A proline in a loop leading into a β-strand marked the site on the target, an ABM domain-containing protein from Alphaproteobacteria. Nearby helices added aromatic and charged side chains. The binder was a nanobody (VHH), numbered here sequentially along its chain, as is the target. All structures and binding effects described here were computed, and none was measured.

Target sequence: MSYAVWAEVPIKSEHFEAACEAVADIVVETRGEAGCHRFEPYRAADGSPTVLIHERWNDRAAFDFHHAQDYTRAVYRKYEDWLSGPVRIRELSDLSER

Starting nanobody: QLQLVETGGGLVKPGGSLRLSCVVSGFSFVSSQLAWVRQAPGKELEWVSSILIDMDLKYYEDSVKGRFTISTDNAKNTLYLQMSSLKPEDTAVYYCARTIQNTGEIDYWGQGTQVTVSS

The predicted pose of the binder on its target:
Amino acid sequence: MSYAVWAEVPIKSEHFEAACEAVADIVVETRGEAGCHRFEPYRAADGSPTVLIHERWNDRAAFDFHHAQDYTRAVYRKYEDWLSGPVRIRELSDLSER
Amino acid sequence: QLQLVETGGGLVKPGGSLRLSCVVSGFSFVSSQLAWVRQAPGKELEWVSSILIDMDLKYYEDSVKGRFTISTDNAKNTLYLQMSSLKPEDTAVYYCARTIQNTGEIDYWGQGTQVTVSS
């Protein structure tokens, strides 16, 4: 059973481009994790300074493994100075069963 | 059942330090986003800091950056706020709060603990 989330990361406008670059810099390594099915960062087409990420993992443990990695933690340390508010995470369920 | 219990408030001189604690029960601590919020007399509620616990992802309000540190002890289901370099402007009731992860809204909070910074 996979574990899917939609993450919304609000960023101070003056740091938004750097925040997008920081998450983009870890995409290849993140997708290389054995438990990663999907790691897709986005920015909103309307220009809102929010980093949006669609993620899918083997399970919760794979999700937890990703967040323990040094490259992920390095992004979080930068974000501590850049966040404009709390991060929001919504767990997703598929609309169709497989 | 669901409880958030704050302790550690008190009277301290400017420049002093305090550590607030919030013991949590009745819901999964590790999978939560928890926050410290405060309300000074006659003022609206103000966010101080938050942590998405399983990710160790922290947010700080600008006025407390570099002075306050949010942390957890997952084995004790306890949220902390280490406050240093306290200023009279930090005087408030501090609340431990749980937020709804998909909206960021507070759905439950504790009784609060008074912090007073005064000479």

CDR2 made much of the starting interface. Its M55 lay among target F63, H67, Y76 and I89, and its Y59 covered the target loop from L83 to P86. CDR3 met the adjoining strand, while framework residue D62 formed a salt bridge with target K12. Each variant was built on and compared with the best design so far, called the baseline.

S31K in CDR1 and T103Q in CDR3 were together predicted to be harmless but no improvement, and were not kept. Binder S31 had only grazed target R60, whereas the lysine packed against it, bringing two positive charges together. Q103 stayed at the fringe, brushing target R88 and R90, and binder Q101 lost its backbone hydrogen bond to target I89. Any gain in packing may have been offset by these costs.

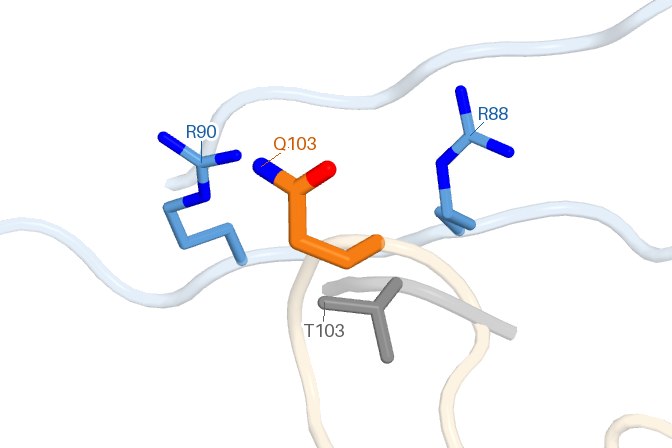
T103Q beside target R88 and R90, with the old side chain in gray, the new one in orange and target residues in blue. These views use one predicted model apiece and draw its polar contacts as dashes; the text counts only contacts that most of the models share.

The CDR2 edits L57I and Y59L were strongly disfavored by the calculation. In the baseline, L57 rested on target Y76 and V87, next to the loop covered by binder Y59. The variant could not be placed reliably on the target, so its contacts were unknown. Either the shifted branch point at 57 or the missing ring at 59 could have spoiled the fit.

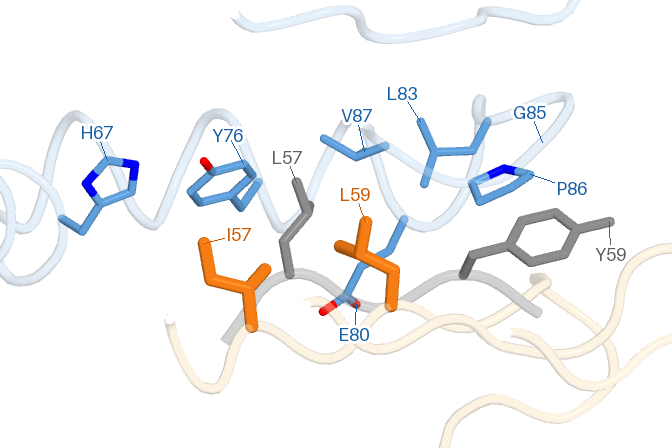
L57I and Y59L with nearby target residues including Y76, L83, P86 and V87.

Y59M alone was expected to give a much weaker binder. It exchanged the flat ring lying along target L83, S84, G85 and P86 for a flexible chain, and no dependable complex emerged. Hydrophobic character alone apparently could not stand in for the tyrosine in this baseline.

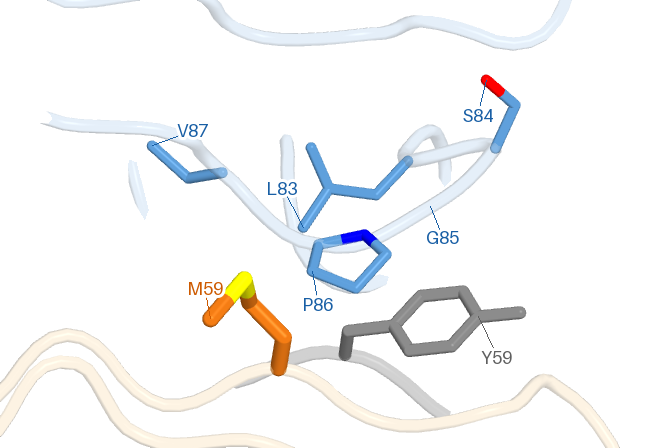
Y59M beside the target segment from L83 to V87.

Combining D54L in CDR2 with G104R in CDR3 was predicted to be very harmful. Binder D54 had formed a salt bridge with target R60, though it also sat near the like-charged D64, and binder G104 had just reached target R88. The variant's binding mode was uncertain. Leucine cannot form a salt bridge, and an arginine at 104 might repel R88, so either edit was a plausible cause.

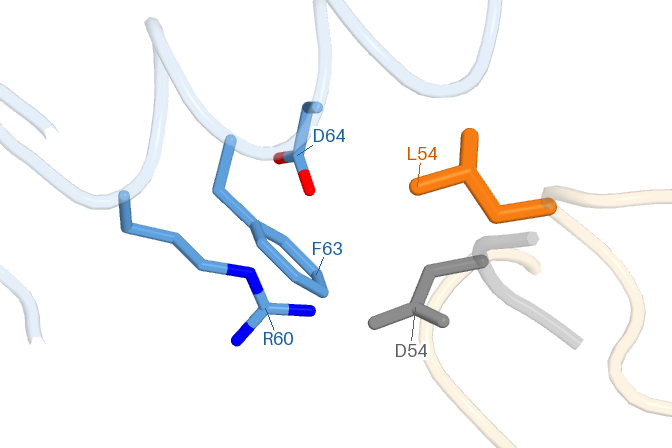
D54L with target R60, F63 and D64.

Two tryptophan edits, D56W in CDR2 and Q101W in CDR3, were expected to hurt badly. D56 had paired with target R73 through a salt bridge, and Q101 had bonded backbone to backbone with target I89. No convincing arrangement was found for the variant, leaving the lost charge and the added bulk as possible explanations.

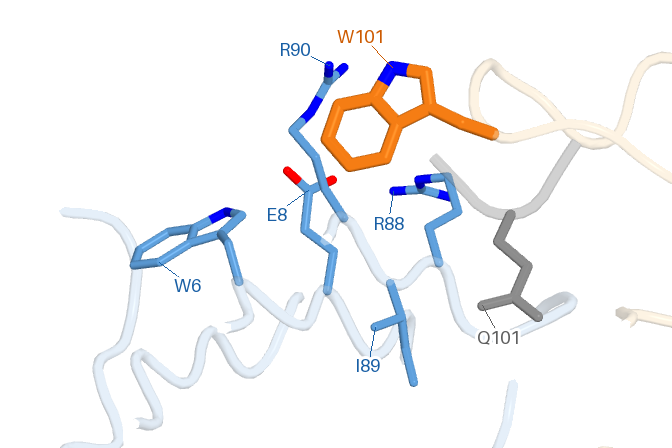
Q101W, with the variant laid onto the earlier design's pose, near target W6, E8, R88, I89 and R90.

The calculation strongly disfavored S31L in CDR1. The serine had made only glancing contact with target R60, yet the leucine variant had no trustworthy placement. The contacts did not explain this, and size alone seemed an unlikely cause because lysine had been tolerated there alongside T103Q.

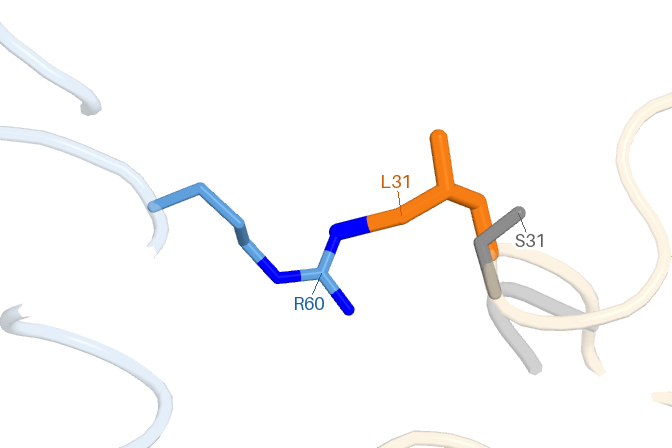
S31L next to target R60.

Y59Q in CDR2 was predicted to be very harmful. Glutamine retains hydrogen-bonding ability but lacks the broad face that the tyrosine had laid against target L83 through P86. The model could not settle on a complex, suggesting that a polar chain was no better a substitute than methionine.

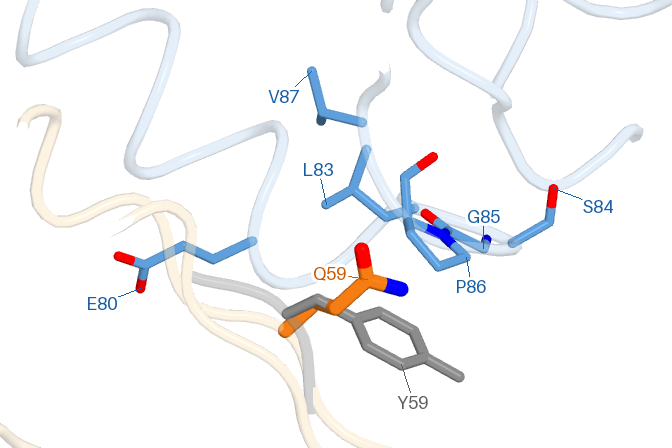
Y59Q with target E80 and the stretch from L83 to V87.

A variant carrying Y59N and G104Y was expected to be a far weaker binder, so the starting design remained the baseline. It put a short amide where the ring had covered the target loop, and a large ring where glycine had skimmed target R88. Its contacts could not be assigned with confidence. The single edits at 59 made Y59N a likely contributor, without clearing G104Y.

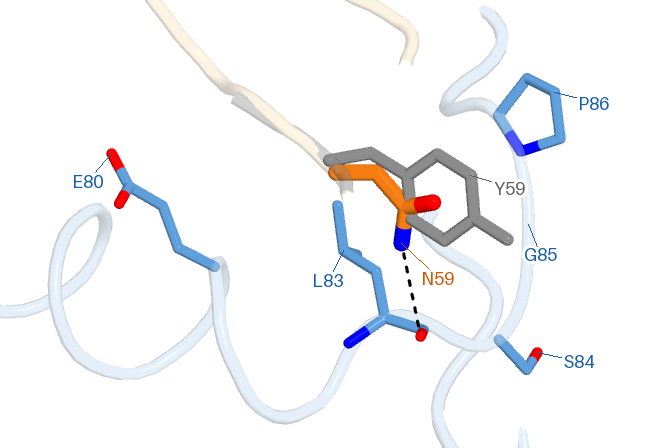
Y59N with target E80, L83, S84, G85 and P86.

N102E in CDR3 was predicted to be helpful and entered the baseline. Both side chains packed against target R90, and a negative charge plausibly suited that arginine, although no salt bridge was modelled. Elsewhere, binder K65 gained a salt bridge with target D81, and the backbone of binder D56 gained a hydrogen bond to target R77. Binder W47 and L57 lost their packing on target P86 and V87, respectively, so the benefit may have involved a wider adjustment.

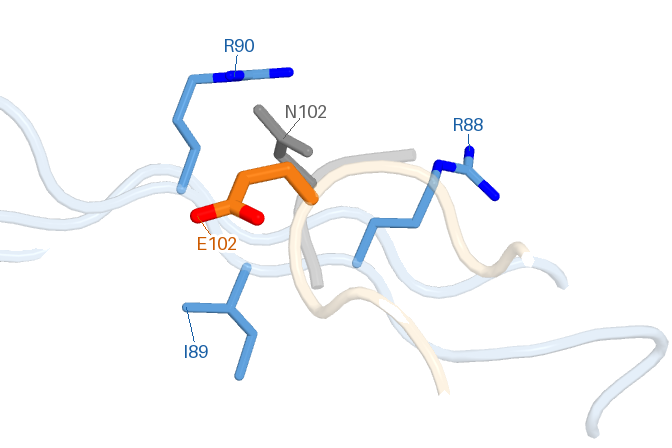
N102E beside target R88, I89 and R90.

The CDR2 pair D54R and Y59A was strongly favored by the calculation, and both edits were carried forward. Position 54 switched partners, forming a salt bridge with target D64 while now facing a like charge in target R60. A59 kept contact with target L83 but gave up G85 and P86, and framework W47 came to rest on target S84 and G85. The backbone of binder Y60 gained a hydrogen bond to target K12, while the recent links to target R77 and D81 disappeared.

Alanine may have been small enough to let the loop settle against the framework, where the larger replacements were not. It was never tried without D54R, however, so neither edit could take the credit alone.

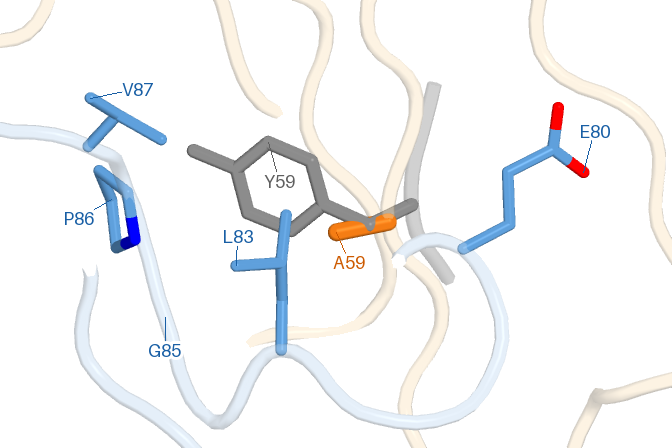
Y59A with target E80, L83, G85, P86 and V87.

M55L with K58Y, both in CDR2, was expected to hurt considerably and was dropped. Leucine kept the methionine's contacts with target F63 and H67 but lost Y76 and I89. Y58 lay against target E80, as the lysine had, and added a hydrogen bond to it. Poorer filling of the aromatic patch was a reasonable explanation, though removing a positive charge beside E80 could also have mattered.

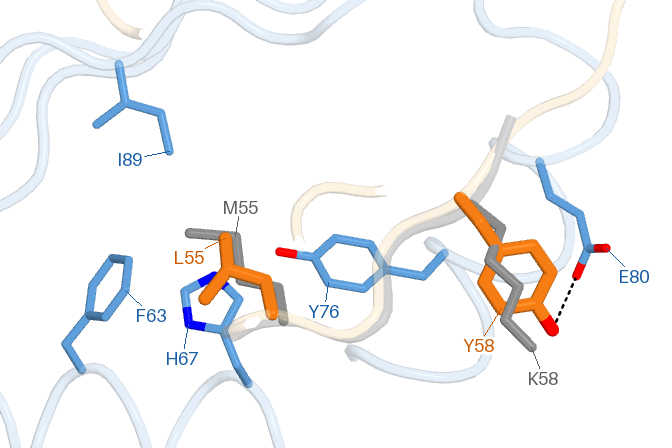
M55L and K58Y with target F63, H67, Y76, E80 and I89.

M55I in CDR2 and Q101L in CDR3 gave what was expected to be a stronger binder, which became the baseline. Isoleucine lost the contact with target I89 and a backbone hydrogen bond to target R73, but it held F63, H67 and, unlike leucine, Y76. L101 preserved both the backbone pairing and the packing with target I89. A nonpolar neighbor may have suited I89 better, but the two edits were not tested apart.

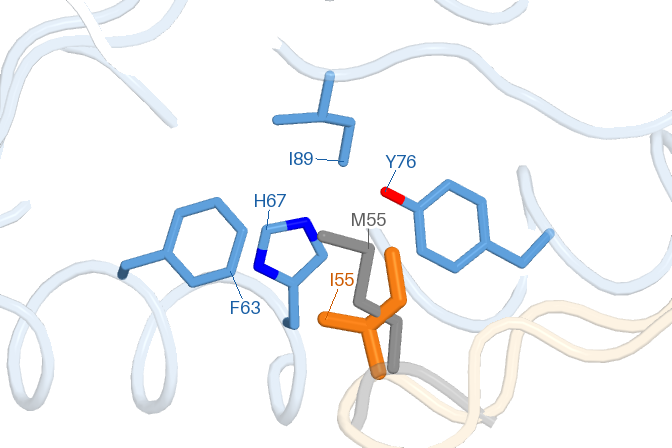
M55I among target F63, H67, Y76 and I89.

The aspartate edits I55D and G104D were predicted to be very harmful. D55 still touched target H67 and Y76 but lost F63, and placing a charge against this largely nonpolar patch was probably costly. D104 packed on target P86 and R88 and formed a salt bridge with the latter, which did not rescue the variant. Binder T99 and L101 also lost their packing on target P86 and I89, respectively, and binder Y60 lost its backbone bond with target E80.

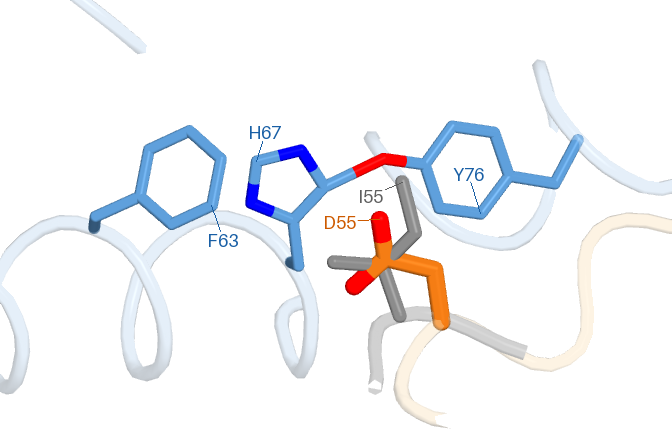
I55D with target F63, H67 and Y76.

E102T in CDR3 was expected to make little difference, and the baseline kept its glutamate. Threonine leaned on target R90 just as glutamate had. A negative charge therefore seemed unnecessary here, and the contacts did not show why the original asparagine had fared less well.

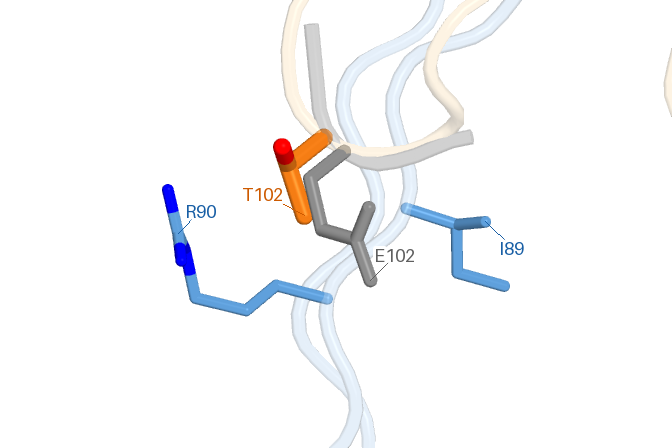
E102T beside target I89 and R90.

The calculation disfavored R54S in CDR2 combined with L101K in CDR3. Serine gave up the arginine's salt bridge with target D64 and scarcely reached target R60, against which the arginine had packed. K101 retained the backbone bond and packing with target I89. The visible losses pointed to position 54, although a charge beside I89 may have added to the cost.

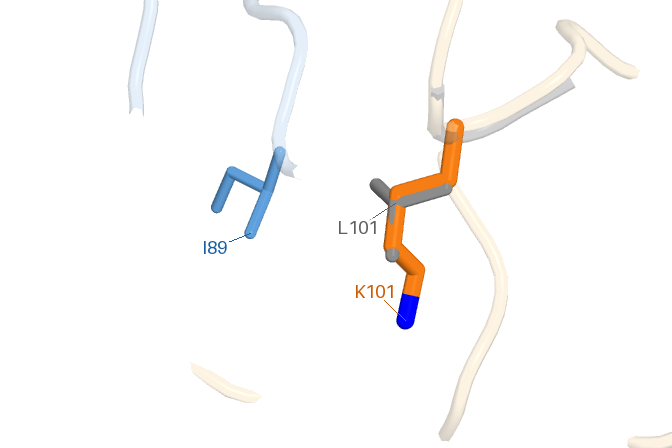
L101K next to target I89.

Q33R in CDR1 together with I55F in CDR2 was expected to yield a much weaker binder. R33 kept the glutamine's hydrogen bond to the backbone of target V87 but lost its packing on P86. F55 reached target I89 as well as F63, H67 and Y76, and binder R54 and L57 gained packing on target D64 and V87, respectively. Framework W47, however, lost its hold on target S84, G85 and P86. The larger side chains may have improved contact in one area at the expense of the loop.

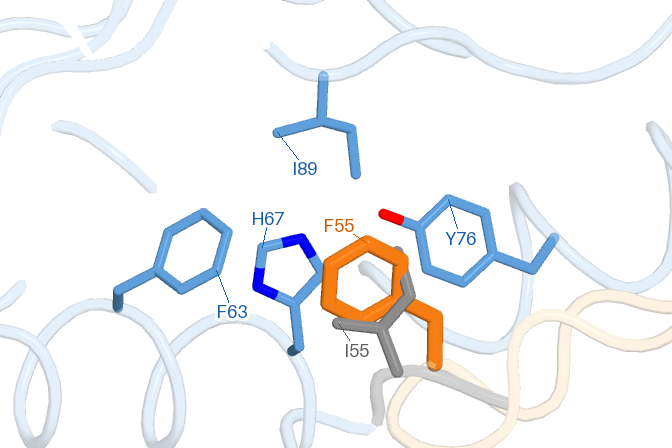
I55F among target F63, H67, Y76 and I89.

The best design overall carried D54R, M55I, Y59A, Q101L and N102E. It was predicted to be a far stronger binder than the start, and its interface was modelled with confidence.

Final nanobody: QLQLVETGGGLVKPGGSLRLSCVVSGFSFVSSQLAWVRQAPGKELEWVSSILIRIDLKAYEDSVKGRFTISTDNAKNTLYLQMSSLKPEDTAVYYCARTILETGEIDYWGQGTQVTVSS

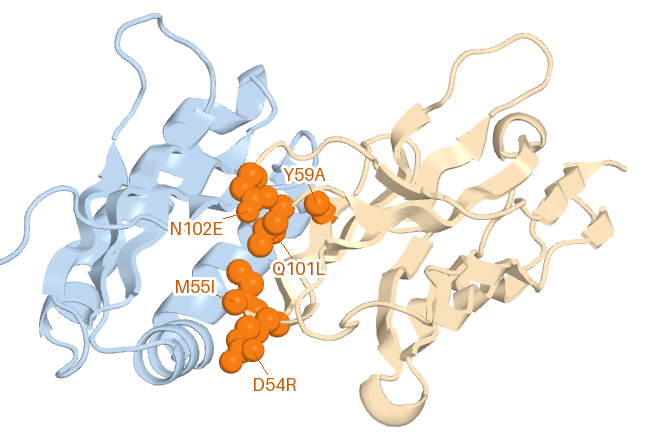
The whole final complex, with the target in pale blue, the binder in pale orange and the side chains that differ from the start as orange spheres.

The predictions favored a binder that held the target's aromatic patch, loop and strand at once. At binder position 55, that meant a hydrophobic side chain of moderate size reaching target F63, H67 and Y76, with isoleucine in the best combination. Arginine at 54, bridging to target D64, was favored together with alanine at 59, an arrangement in which binder W47 covered the target loop and, in the final design, binder Q33 and T99 joined it on P86. Along the strand, the preferred design had leucine at 101, paired through its backbone with target I89, and glutamate or threonine served at 102 against target R90. Framework Y60 and D62 completed the surface at target E80 and K12.

The calculations argued against leucine at binder position 31 and, at least while 54 was aspartate, against mid-sized replacements for the tyrosine at 59. Variants with leucine, aspartate or phenylalanine at 55, an uncharged residue at 54, or a replacement for glycine at 104 were also disfavored, as was the tryptophan pair at 56 and 101, though all of these involved paired edits. An extra hydrogen bond, salt bridge or ring contact was not expected to pay when existing packing was lost along with it.